# A nanobody against the DUF4158 domain-containing protein of Paraburkholderia heleia

A lone histidine stands out on the target face studied here. Around it lie mostly valines, leucines, isoleucine and prolines, with a few acidic residues and glutamines. A binder has to cover the greasy patch and still satisfy its polar edge.

The target is a DUF4158 domain-containing protein, and the binder is a nanobody. Structures and outcomes alike are computed, not measured: each trial is judged on a predicted complex and how favorable its interface looks. Each trial is compared with the template, the best design so far. Numbering runs sequentially along each chain.

Target: MQAEADTHTPDRSHRLSIFTRQEIDDLYGLPRFSDEDRLTYFELDKPESRAIRARTVPIAVHVALQLGYFRAKRQFFDYELEAVQDDLQYIVLRGIVSP

Starting nanobody: EVQLVESGGGLVQAGGSLRLSCAASGFTLSNYFTTWYRQAPGKEREWVAAIILPSITFYADSVKGRFTISRDNSKNTVYLQMNSLKPEDTAVYYCNVDKLGSIRRGYDYWGQGTQVTVSS

The two are predicted to dock like this:
Amino acid sequence: MQAEADTHTPDRSHRLSIFTRQEIDDLYGLPRFSDEDRLTYFELDKPESRAIRARTVPIAVHVALQLGYFRAKRQFFDYELEAVQDDLQYIVLRGIVSP
Amino acid sequence: EVQLVESGGGLVQAGGSLRLSCAASGFTLSNYFTTWYRQAPGKEREWVAAIILPSITFYADSVKGRFTISRDNSKNTVYLQMNSLKPEDTAVYYCNVDKLGSIRRGYDYWGQGTQVTVSS
Repeated sequence: MQAEADTHTPDRSHRLSIFTRQEIDDLYGLPRFSDEDRLTYFELDKPESRAIRARTVPIAVHVALQLGYFRAKRQFFDYELEAVQDDLQYIVLRGIVSP
Repeated sequence: EVQLVESGGGLVQAGGSLRLSCAASGFTLSNYFTTWYRQAPGKEREWVAAIILPSITFYADSVKGRFTISRDNSKNTVYLQMNSLKPEDTAVYYCNVDKLGSIRRGYDYWGQGTQVTVSS
């Protein structure tokens, strides 16, 4: 029983990290959405769509992105525009954000 | 030191063209949402055109097909090409930049504006 509960003790590798860099990024970093993920996480219901359309375009873009990221990872992210350009293009092309 | 400088305004006859420039120093425009606004005397400031990425631009209905927004990253400058100008386009035009993606807001910058006057 003892070995079962702690078979892979934290000290086995003599390292403090239990994740690779990629695994850490996958868990805690900005989401890397596939096309399927964008369909899931950027979908808005009618009240959400109305609230976003009442905003200026910069605010609407920011809110739509952050909502999708929060739905995926339960947090908001600081981001650079280049890092999110595919997500931006998706929300604009689907008419999620418009002037 | 951070600055936005608009230029290119002036007096032009209806049907004419002007190109406005919004030049940034002290920061890089490619990470910012850049918007042109305009304000005529006695009116509220209104949104005109915006650029997020070179391929992602937005226009107010009143200027679609006549105005074109673009960005030249090598010159750190956003342009507003205004064609087929009408007297109702007369206003002070302002460039605004906002760093999209910051959870902590408050990093927008405004220029001082450039006057555009379109005569009949």

The histidine is His62, on a helix with Val57, Pro58, Ile59 and Val61. A second helical stretch offers Leu81, Glu82, Gln85, Leu88, Gln89 and Val92. Loops add Phe76 to Glu80 and Val97 to Pro99. The starting nanobody has no confidently predicted placement, so its contacts are unknown.

## CDR2 and CDR3

Q: In trial 1, leucine takes the place of Ile52 and threonine the place of Ile56, both in CDR2. How does the pair fare?

A: It comes out behind in the prediction, and the template stays. Leucine keeps position 52 greasy, while threonine makes position 56 smaller and more polar. Neither version has a trustworthy pose, so the contacts cannot explain the result.

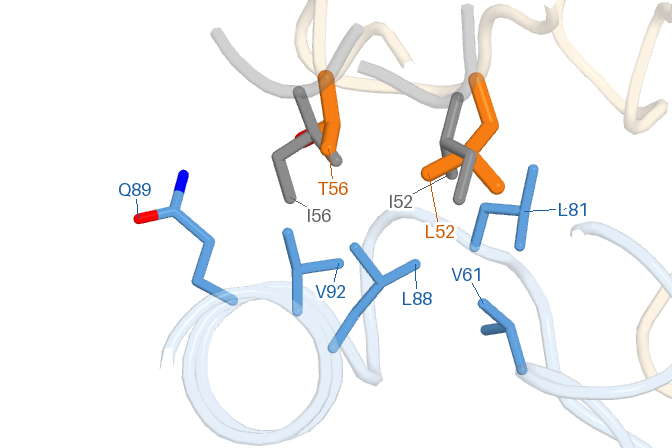
Leucine in place of Ile52 and threonine in place of Ile56, old side chains gray and new ones orange, near Val61, Leu81, Leu88, Gln89 and Val92 of the target in blue. These views use one predicted model apiece and draw its polar contacts as dashes; only those that persist from model to model count as bonds in the text.

Q: Trial 2 moves to CDR3, with lysine in place of Leu100 and leucine in place of Gly101. What is predicted?

A: Predicted affinity is lower, and the template is unchanged. One replacement adds a positive charge, and the other adds a side chain where glycine has none. With no reliable placement before or after, their effects cannot be separated.

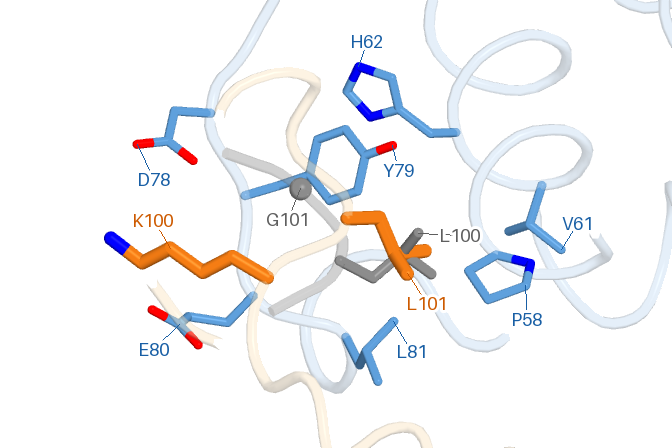
Lysine in place of Leu100 and leucine in place of Gly101, near Pro58, Val61, His62 and Tyr79 of the target.

Q: Trial 3 puts isoleucine in place of Thr35 in CDR1 and leucine in place of Phe58 in CDR2. Does the prediction shift?

A: Hardly: the pair is predicted to be tolerated, about level with the template, which stays. Position 35 turns from polar to greasy, and position 58 loses its aromatic ring but remains hydrophobic. No dependable contacts are available for either version.

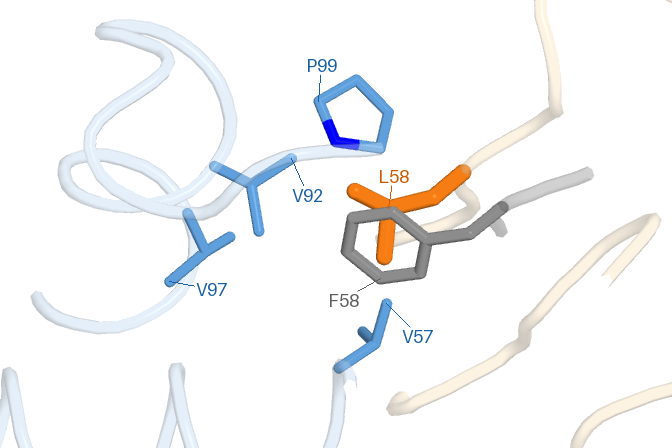
Leucine in place of Phe58, near Val57, Val92, Val97 and Pro99 of the target.

Q: Trial 4 combines tyrosine in place of Phe58 with glutamine in place of Leu100. Where does it land?

A: It is predicted to bind more weakly, so neither replacement is kept. Tyrosine adds a hydroxyl to the ring at 58, and glutamine makes position 100 polar. The interface is still unresolved, leaving the cause open.

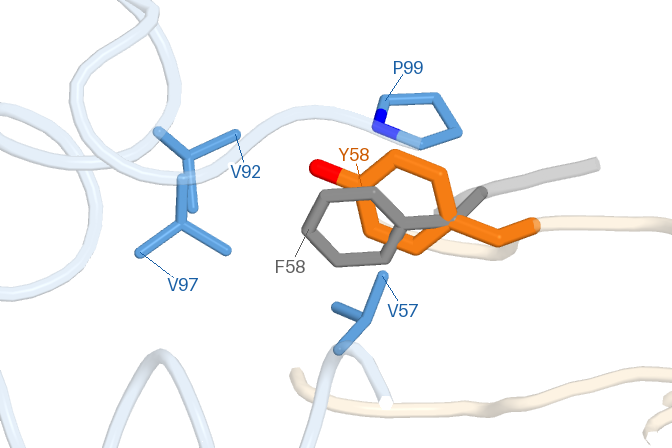
Tyrosine in place of Phe58, near Val57, Val92, Val97 and Pro99 of the target.

Q: Trial 5 places tyrosine at Leu53 in CDR2 and histidine at Leu100 in CDR3. What follows?

A: The pair is predicted to impair binding, and the template holds. Both replacements exchange a greasy leucine for a more polar, aromatic residue. Again neither version has a confident placement, so no contact accounts for the loss.

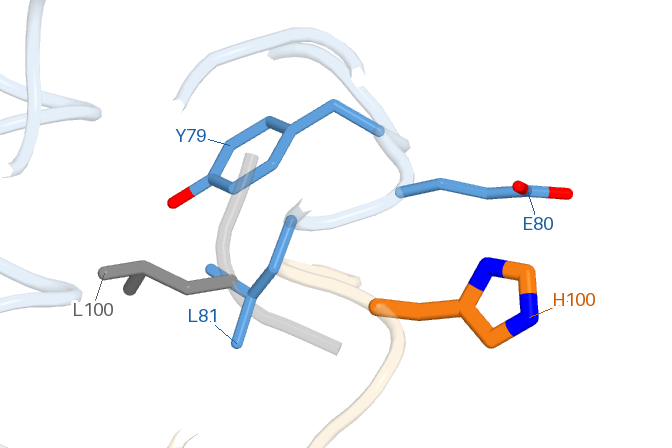
Histidine in place of Leu100, with the old binder laid onto the new pose, near Tyr79, Glu80 and Leu81 of the target.

## CDR1 and CDR3, then CDR2

Q: In trial 6, isoleucine replaces Phe33 in CDR1 and valine replaces Leu100 in CDR3. What changes?

A: Predicted affinity is much higher, and this pair becomes the template. A confident pose now appears: Ile33 lies against target Val57, Pro58 and Val61, while Val100 covers Pro58 and Leu81. Compact, greasy side chains probably suit this hydrophobic surface, though the trial does not show which replacement matters more.

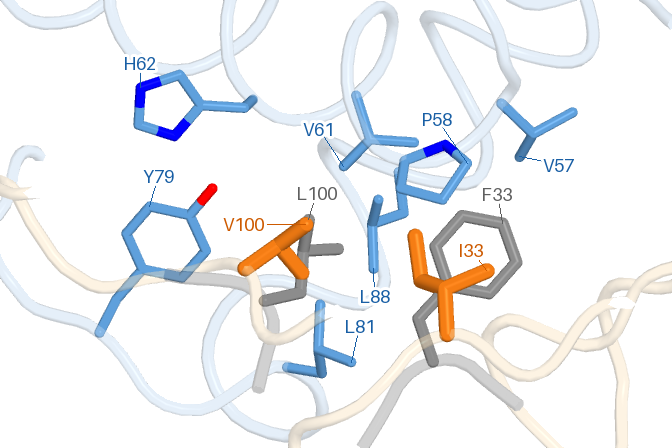
Valine in place of Leu100 and isoleucine in place of Phe33, near Val57, Pro58, Val61, His62 and Leu81 of the target.

Q: Trial 7 tests tyrosine in place of Leu53 in CDR2 together with glycine in place of Ser102 in CDR3. How is it judged?

A: It is predicted to be severely damaging, and the template remains. There, Leu53 packs against target Leu81, Glu82, Gln85 and Leu88, and Ser102 only grazes His62, Gln66 and Asp78. The new version has no confident pose. Tyrosine's extra polarity may suit Leu53's site poorly, but the glycine could contribute.

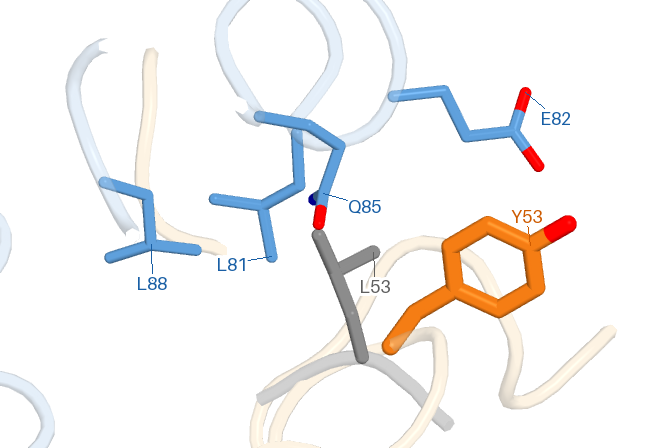
Tyrosine in place of Leu53, near Leu81, Glu82, Gln85 and Leu88 of the target.

Q: Trial 8 has valine in place of Phe58 in CDR2 and histidine in place of Asp98 in CDR3. Which way does it go?

A: The pair comes out clearly ahead in the prediction and is carried forward. Phe58 covers target Val57, Val92, Val97 and Pro99, whereas Val58 keeps only Val92. His98 retains Asp98's contact with Pro58 and adds Ile59. Nearby, the binder's Trp47 gains Val57 and its Ile56 gains Val92. Removing a negative charge beside a greasy surface may help, but the two replacements are not separated.

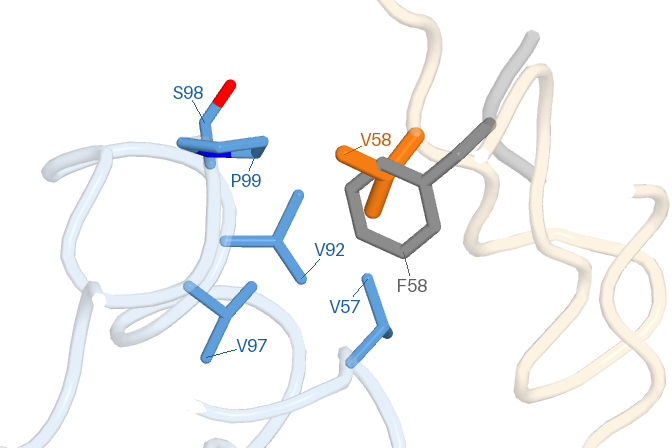
Valine in place of Phe58, near Val57, Val92, Val97, Ser98 and Pro99 of the target.

## The acidic edge and its surroundings

Q: Trial 9 puts lysine in place of Asn31 in CDR1 and serine in place of Gly106 in CDR3. What is the verdict?

A: Predicted affinity is about the same, so the template stays. Lys31 forms a modelled salt bridge with target Glu80, which Asn31 merely brushes, and Ser106 makes slight contact with Ile59. Elsewhere, Ser55 gains a hydrogen bond to Gln85 while Ser102 loses its backbone hydrogen bond to His62. The new salt bridge brings no evident net gain.

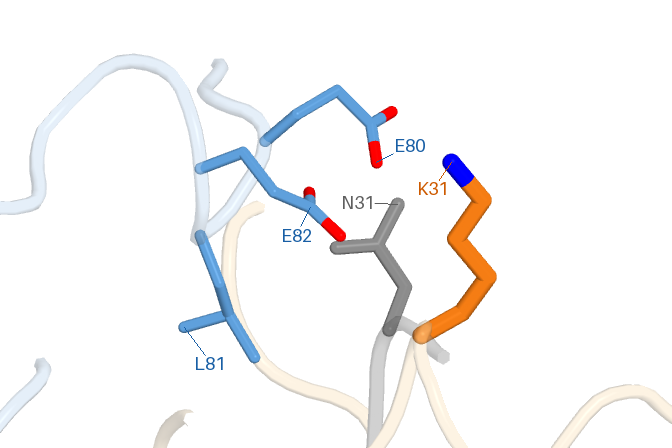
Lysine in place of Asn31, near Glu80, Leu81 and Glu82 of the target.

Q: Trial 10 again uses lysine in place of Asn31, now with serine in place of Ala50 in CDR2 and glycine in place of Arg105 in CDR3. How does the trio do?

A: It is predicted to bind more tightly, and all three replacements enter the template. Yet Lys31 only skims target Glu80 and Leu81, Ser50 still packs against Val57 as Ala50 does, and position 105 has no steady contact either way. The same hydrogen-bond exchange at Ser55 and Ser102 appears in trial 9 without a gain, so the contacts leave this improvement unexplained.

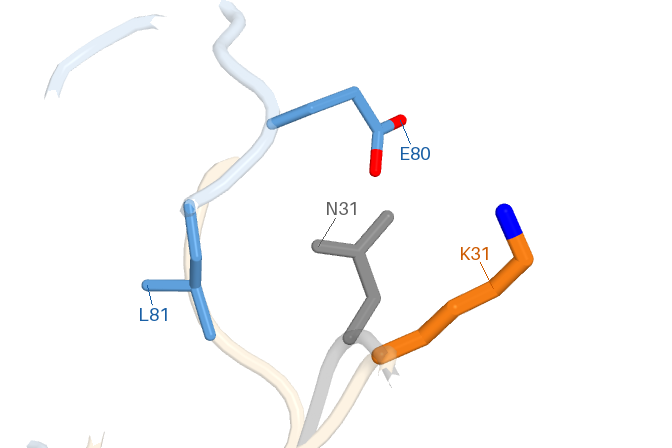
Lysine in place of Asn31, near Glu80 and Leu81 of the target.

## CDR3 beside the histidine

Q: Trial 11 restores aspartate in place of His98 and leucine in place of Val100. What does the prediction say?

A: It is predicted to be damaging, and the template is kept. Asp98 holds Pro58 but loses Ile59, while Leu100 keeps Pro58 and His62 and gains Ile59. Hydrogen bonds from Ser55 to Gln85 and from the backbone of Gly101 to His62 disappear. The returning negative charge may be unfavorable here, though leucine arrives with it.

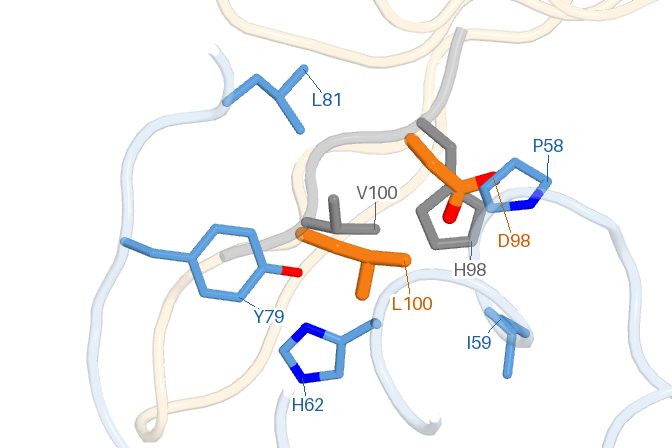
Leucine in place of Val100 and aspartate in place of His98, near Pro58, Ile59, His62 and Leu81 of the target.

Q: Trial 12 pairs leucine in place of Val100 with phenylalanine in place of Tyr32 in CDR1. Is there a difference?

A: No clear one; the pair is predicted to be tolerated, and the template stands. Leu100 covers Pro58 and His62 just as Val100 does, and Phe32 touches Leu81 as lightly as Tyr32. Gly101 loses its backbone hydrogen bond to His62. Similar greasy contacts probably explain the near tie.

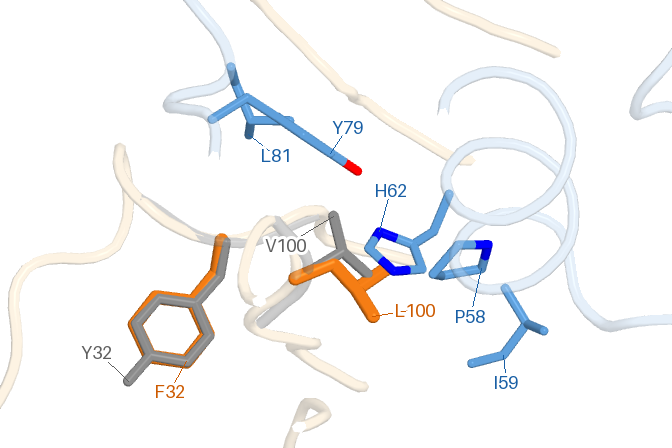
Leucine in place of Val100 and phenylalanine in place of Tyr32, near Pro58, Ile59, His62 and Leu81 of the target.

Q: In trial 13, phenylalanine replaces Val58 in CDR2 and lysine replaces Gly101 in CDR3. What is the effect?

A: Predicted affinity is far lower, so the template stays. Phe58 regains Val57, Val97 and Pro99 alongside Val92, but Lys101 loses Gly101's backbone hydrogen bonds to His62 and Tyr79. Ile33 also loses Leu81, and Val100 loses Pro58. Lysine's bulk may disturb a spot suited to glycine, although Phe58 may share the blame.

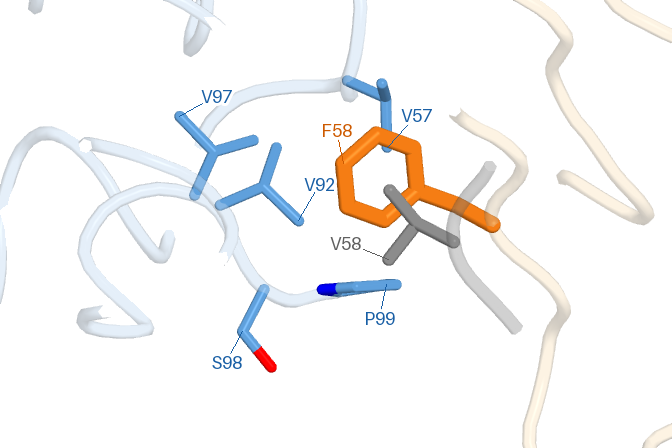
Phenylalanine in place of Val58, near Val57, Val92, Val97, Ser98 and Pro99 of the target.

## CDR2 over the second helical stretch

Q: Trial 14 makes three replacements: lysine for Tyr32 in CDR1, and phenylalanine for Ile52 and aspartate for Leu53 in CDR2. How do they fare together?

A: They come out behind in the prediction, and none is kept. Phe52 gives up Val57 but gains Val61 and Val92, while Lys32 still barely meets Leu81. Leu53's packing on Leu81, Glu82 and Gln85 gives way to Asp53, with a backbone hydrogen bond to Gln85. Repulsion between Asp53 and Glu82 is a likely cost; new salt bridges from Lys31 to Glu82 and Lys99 to Glu80 do not offset the overall loss.

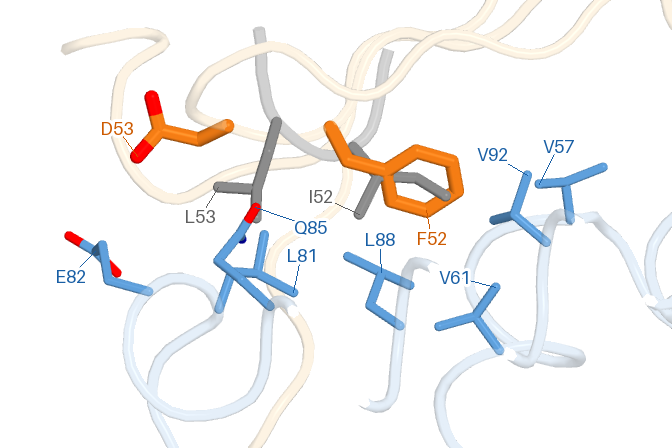
Phenylalanine in place of Ile52 and aspartate in place of Leu53, near Val57, Leu81, Glu82, Gln85 and Leu88 of the target.

Q: Trial 15 sets threonine in place of Ser50, proline in place of Ile52 and leucine in place of Gly101. What results?

A: The trio is predicted to impair binding, leaving the template unchanged. Thr50 still packs on Val57, but Pro52 keeps Leu88 without Val57. Leu101 only brushes Asp78, and both backbone hydrogen bonds of Gly101 vanish. Their loss may contribute, but the trial cannot isolate it.

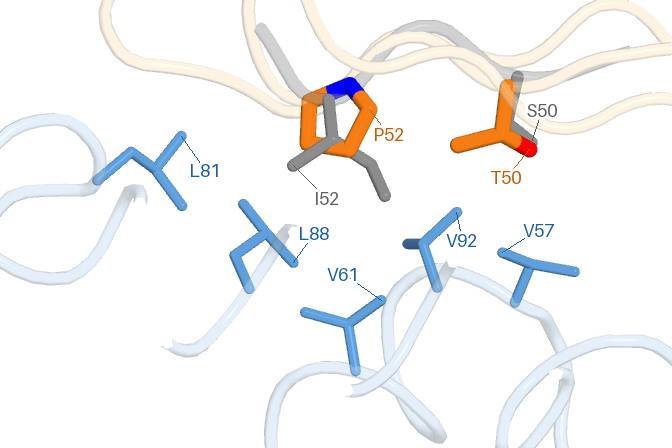
Proline in place of Ile52 and threonine in place of Ser50, near Val57, Val61, Leu81, Leu88 and Val92 of the target.

## CDR1 and CDR3 revisited

Q: Trial 16 introduces isoleucine in place of Thr35 in CDR1 and aspartate in place of Val100 in CDR3. What is predicted?

A: Binding is predicted to be much weaker, and the template remains. Ile35 packs on Pro58, which Thr35 only grazes, but Asp100 has no steady target contact where Val100 covers Pro58 and His62. A charged side chain probably suits this greasy spot badly.

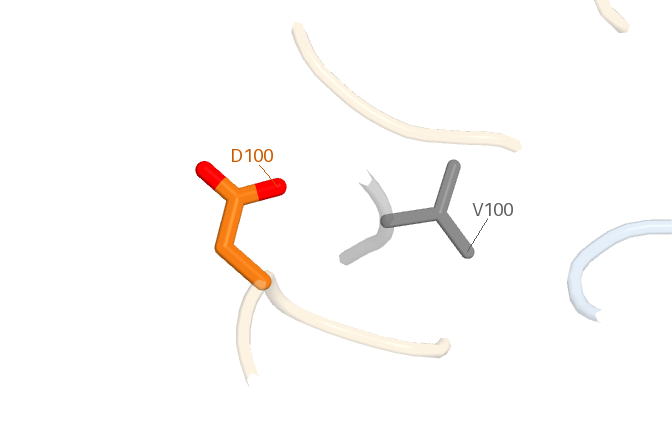
Aspartate in place of Val100, with the old binder laid onto the new pose and no target residue close enough to be drawn.

Q: Trial 17 brings valine in place of Thr35, arginine in place of Ile56 and proline in place of Gly101. How does this compare?

A: It falls far behind in the prediction, so the template is retained. Before the change, Ile56 packs on Leu88, Gln89 and Val92, and Gly101 makes backbone hydrogen bonds to His62 and Tyr79. Afterwards no confident pose remains. Arginine's charge may be unwelcome among those greasy contacts, but three simultaneous replacements prevent a firm assignment.

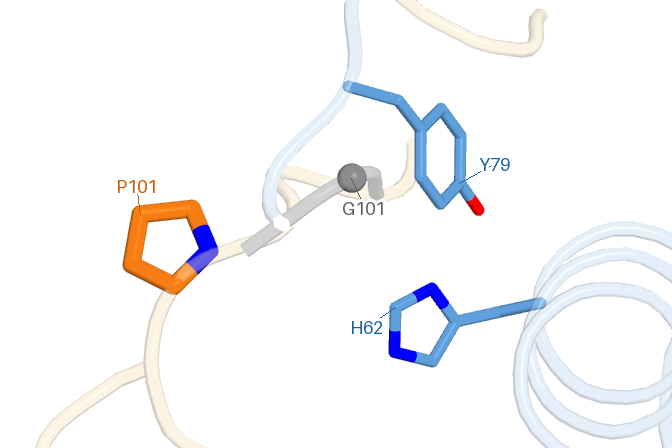
Proline in place of Gly101, with the variant laid onto the earlier design's pose, near His62 and Tyr79 of the target.

Q: Trial 18 uses glycine in place of Lys31 in CDR1 and valine in place of Ile103 in CDR3. Where does it finish?

A: Level with the template, which is therefore kept. Gly31 loses the faint touch on Glu80, but Lys99 gains a salt bridge with it. Val103 preserves Ile103's packing on Phe76 and Phe77 and its backbone hydrogen bond to Asp78. Their shared greasy character probably makes this exchange easy.

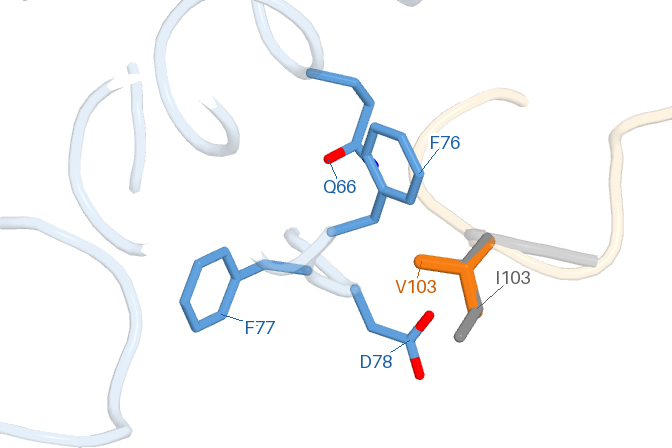
Valine in place of Ile103, near Gln66, Phe76, Phe77 and Asp78 of the target.

## The complete interface

The best design overall is the template set in trial 10, predicted to be far better than the start. It carries Lys31, Ile33, Ser50, Val58, His98, Val100 and Gly105.

Final nanobody: EVQLVESGGGLVQAGGSLRLSCAASGFTLSKYITTWYRQAPGKEREWVASIILPSITVYADSVKGRFTISRDNSKNTVYLQMNSLKPEDTAVYYCNVHKVGSIRGGYDYWGQGTQVTVSS

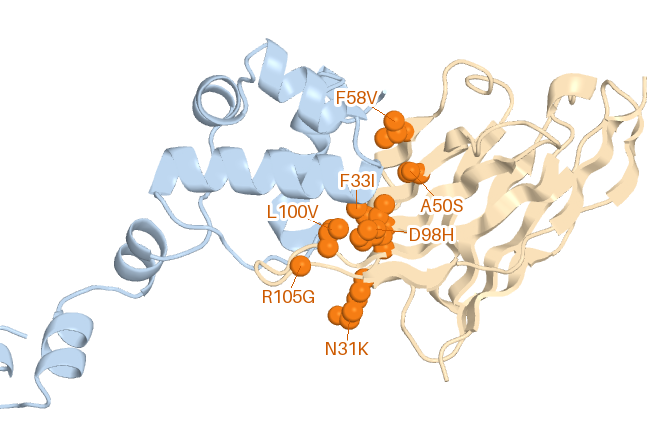
The whole final complex, target pale blue and binder pale orange, with side chains that differ from the start shown as orange spheres.

## What this target wants from a binder

The predictions favor a greasy core. Ile33 and Val100 meet Pro58, with Ile33 also reaching Leu81 and Val100 reaching His62. Position 100 seems to accept valine or leucine, while every charged or more polar replacement there accompanies a loss. In CDR2, Ile52, Leu53 and Ile56 cover the second helical stretch, and none of their tested replacements brings a gain. Polar residues at 53 look especially doubtful.

Val58 is favored over phenylalanine despite touching less of the target, a reminder that more contact need not mean better predicted binding. His98 looks preferable to aspartate, although each comparison includes another change. Gly101 is best left alone: lysine, leucine and proline all appear in losing combinations. Its backbone bond to His62 is not clearly decisive, since trial 12 loses it without a clear penalty.

At the acidic edge, a negative charge near Glu82 is best avoided, while Lys31 appears optional. Position 103 calls for a greasy side chain, with isoleucine and valine about equal in the one pairing tried. Since most replacements arrive together, these preferences are guides for further tests, not settled rules.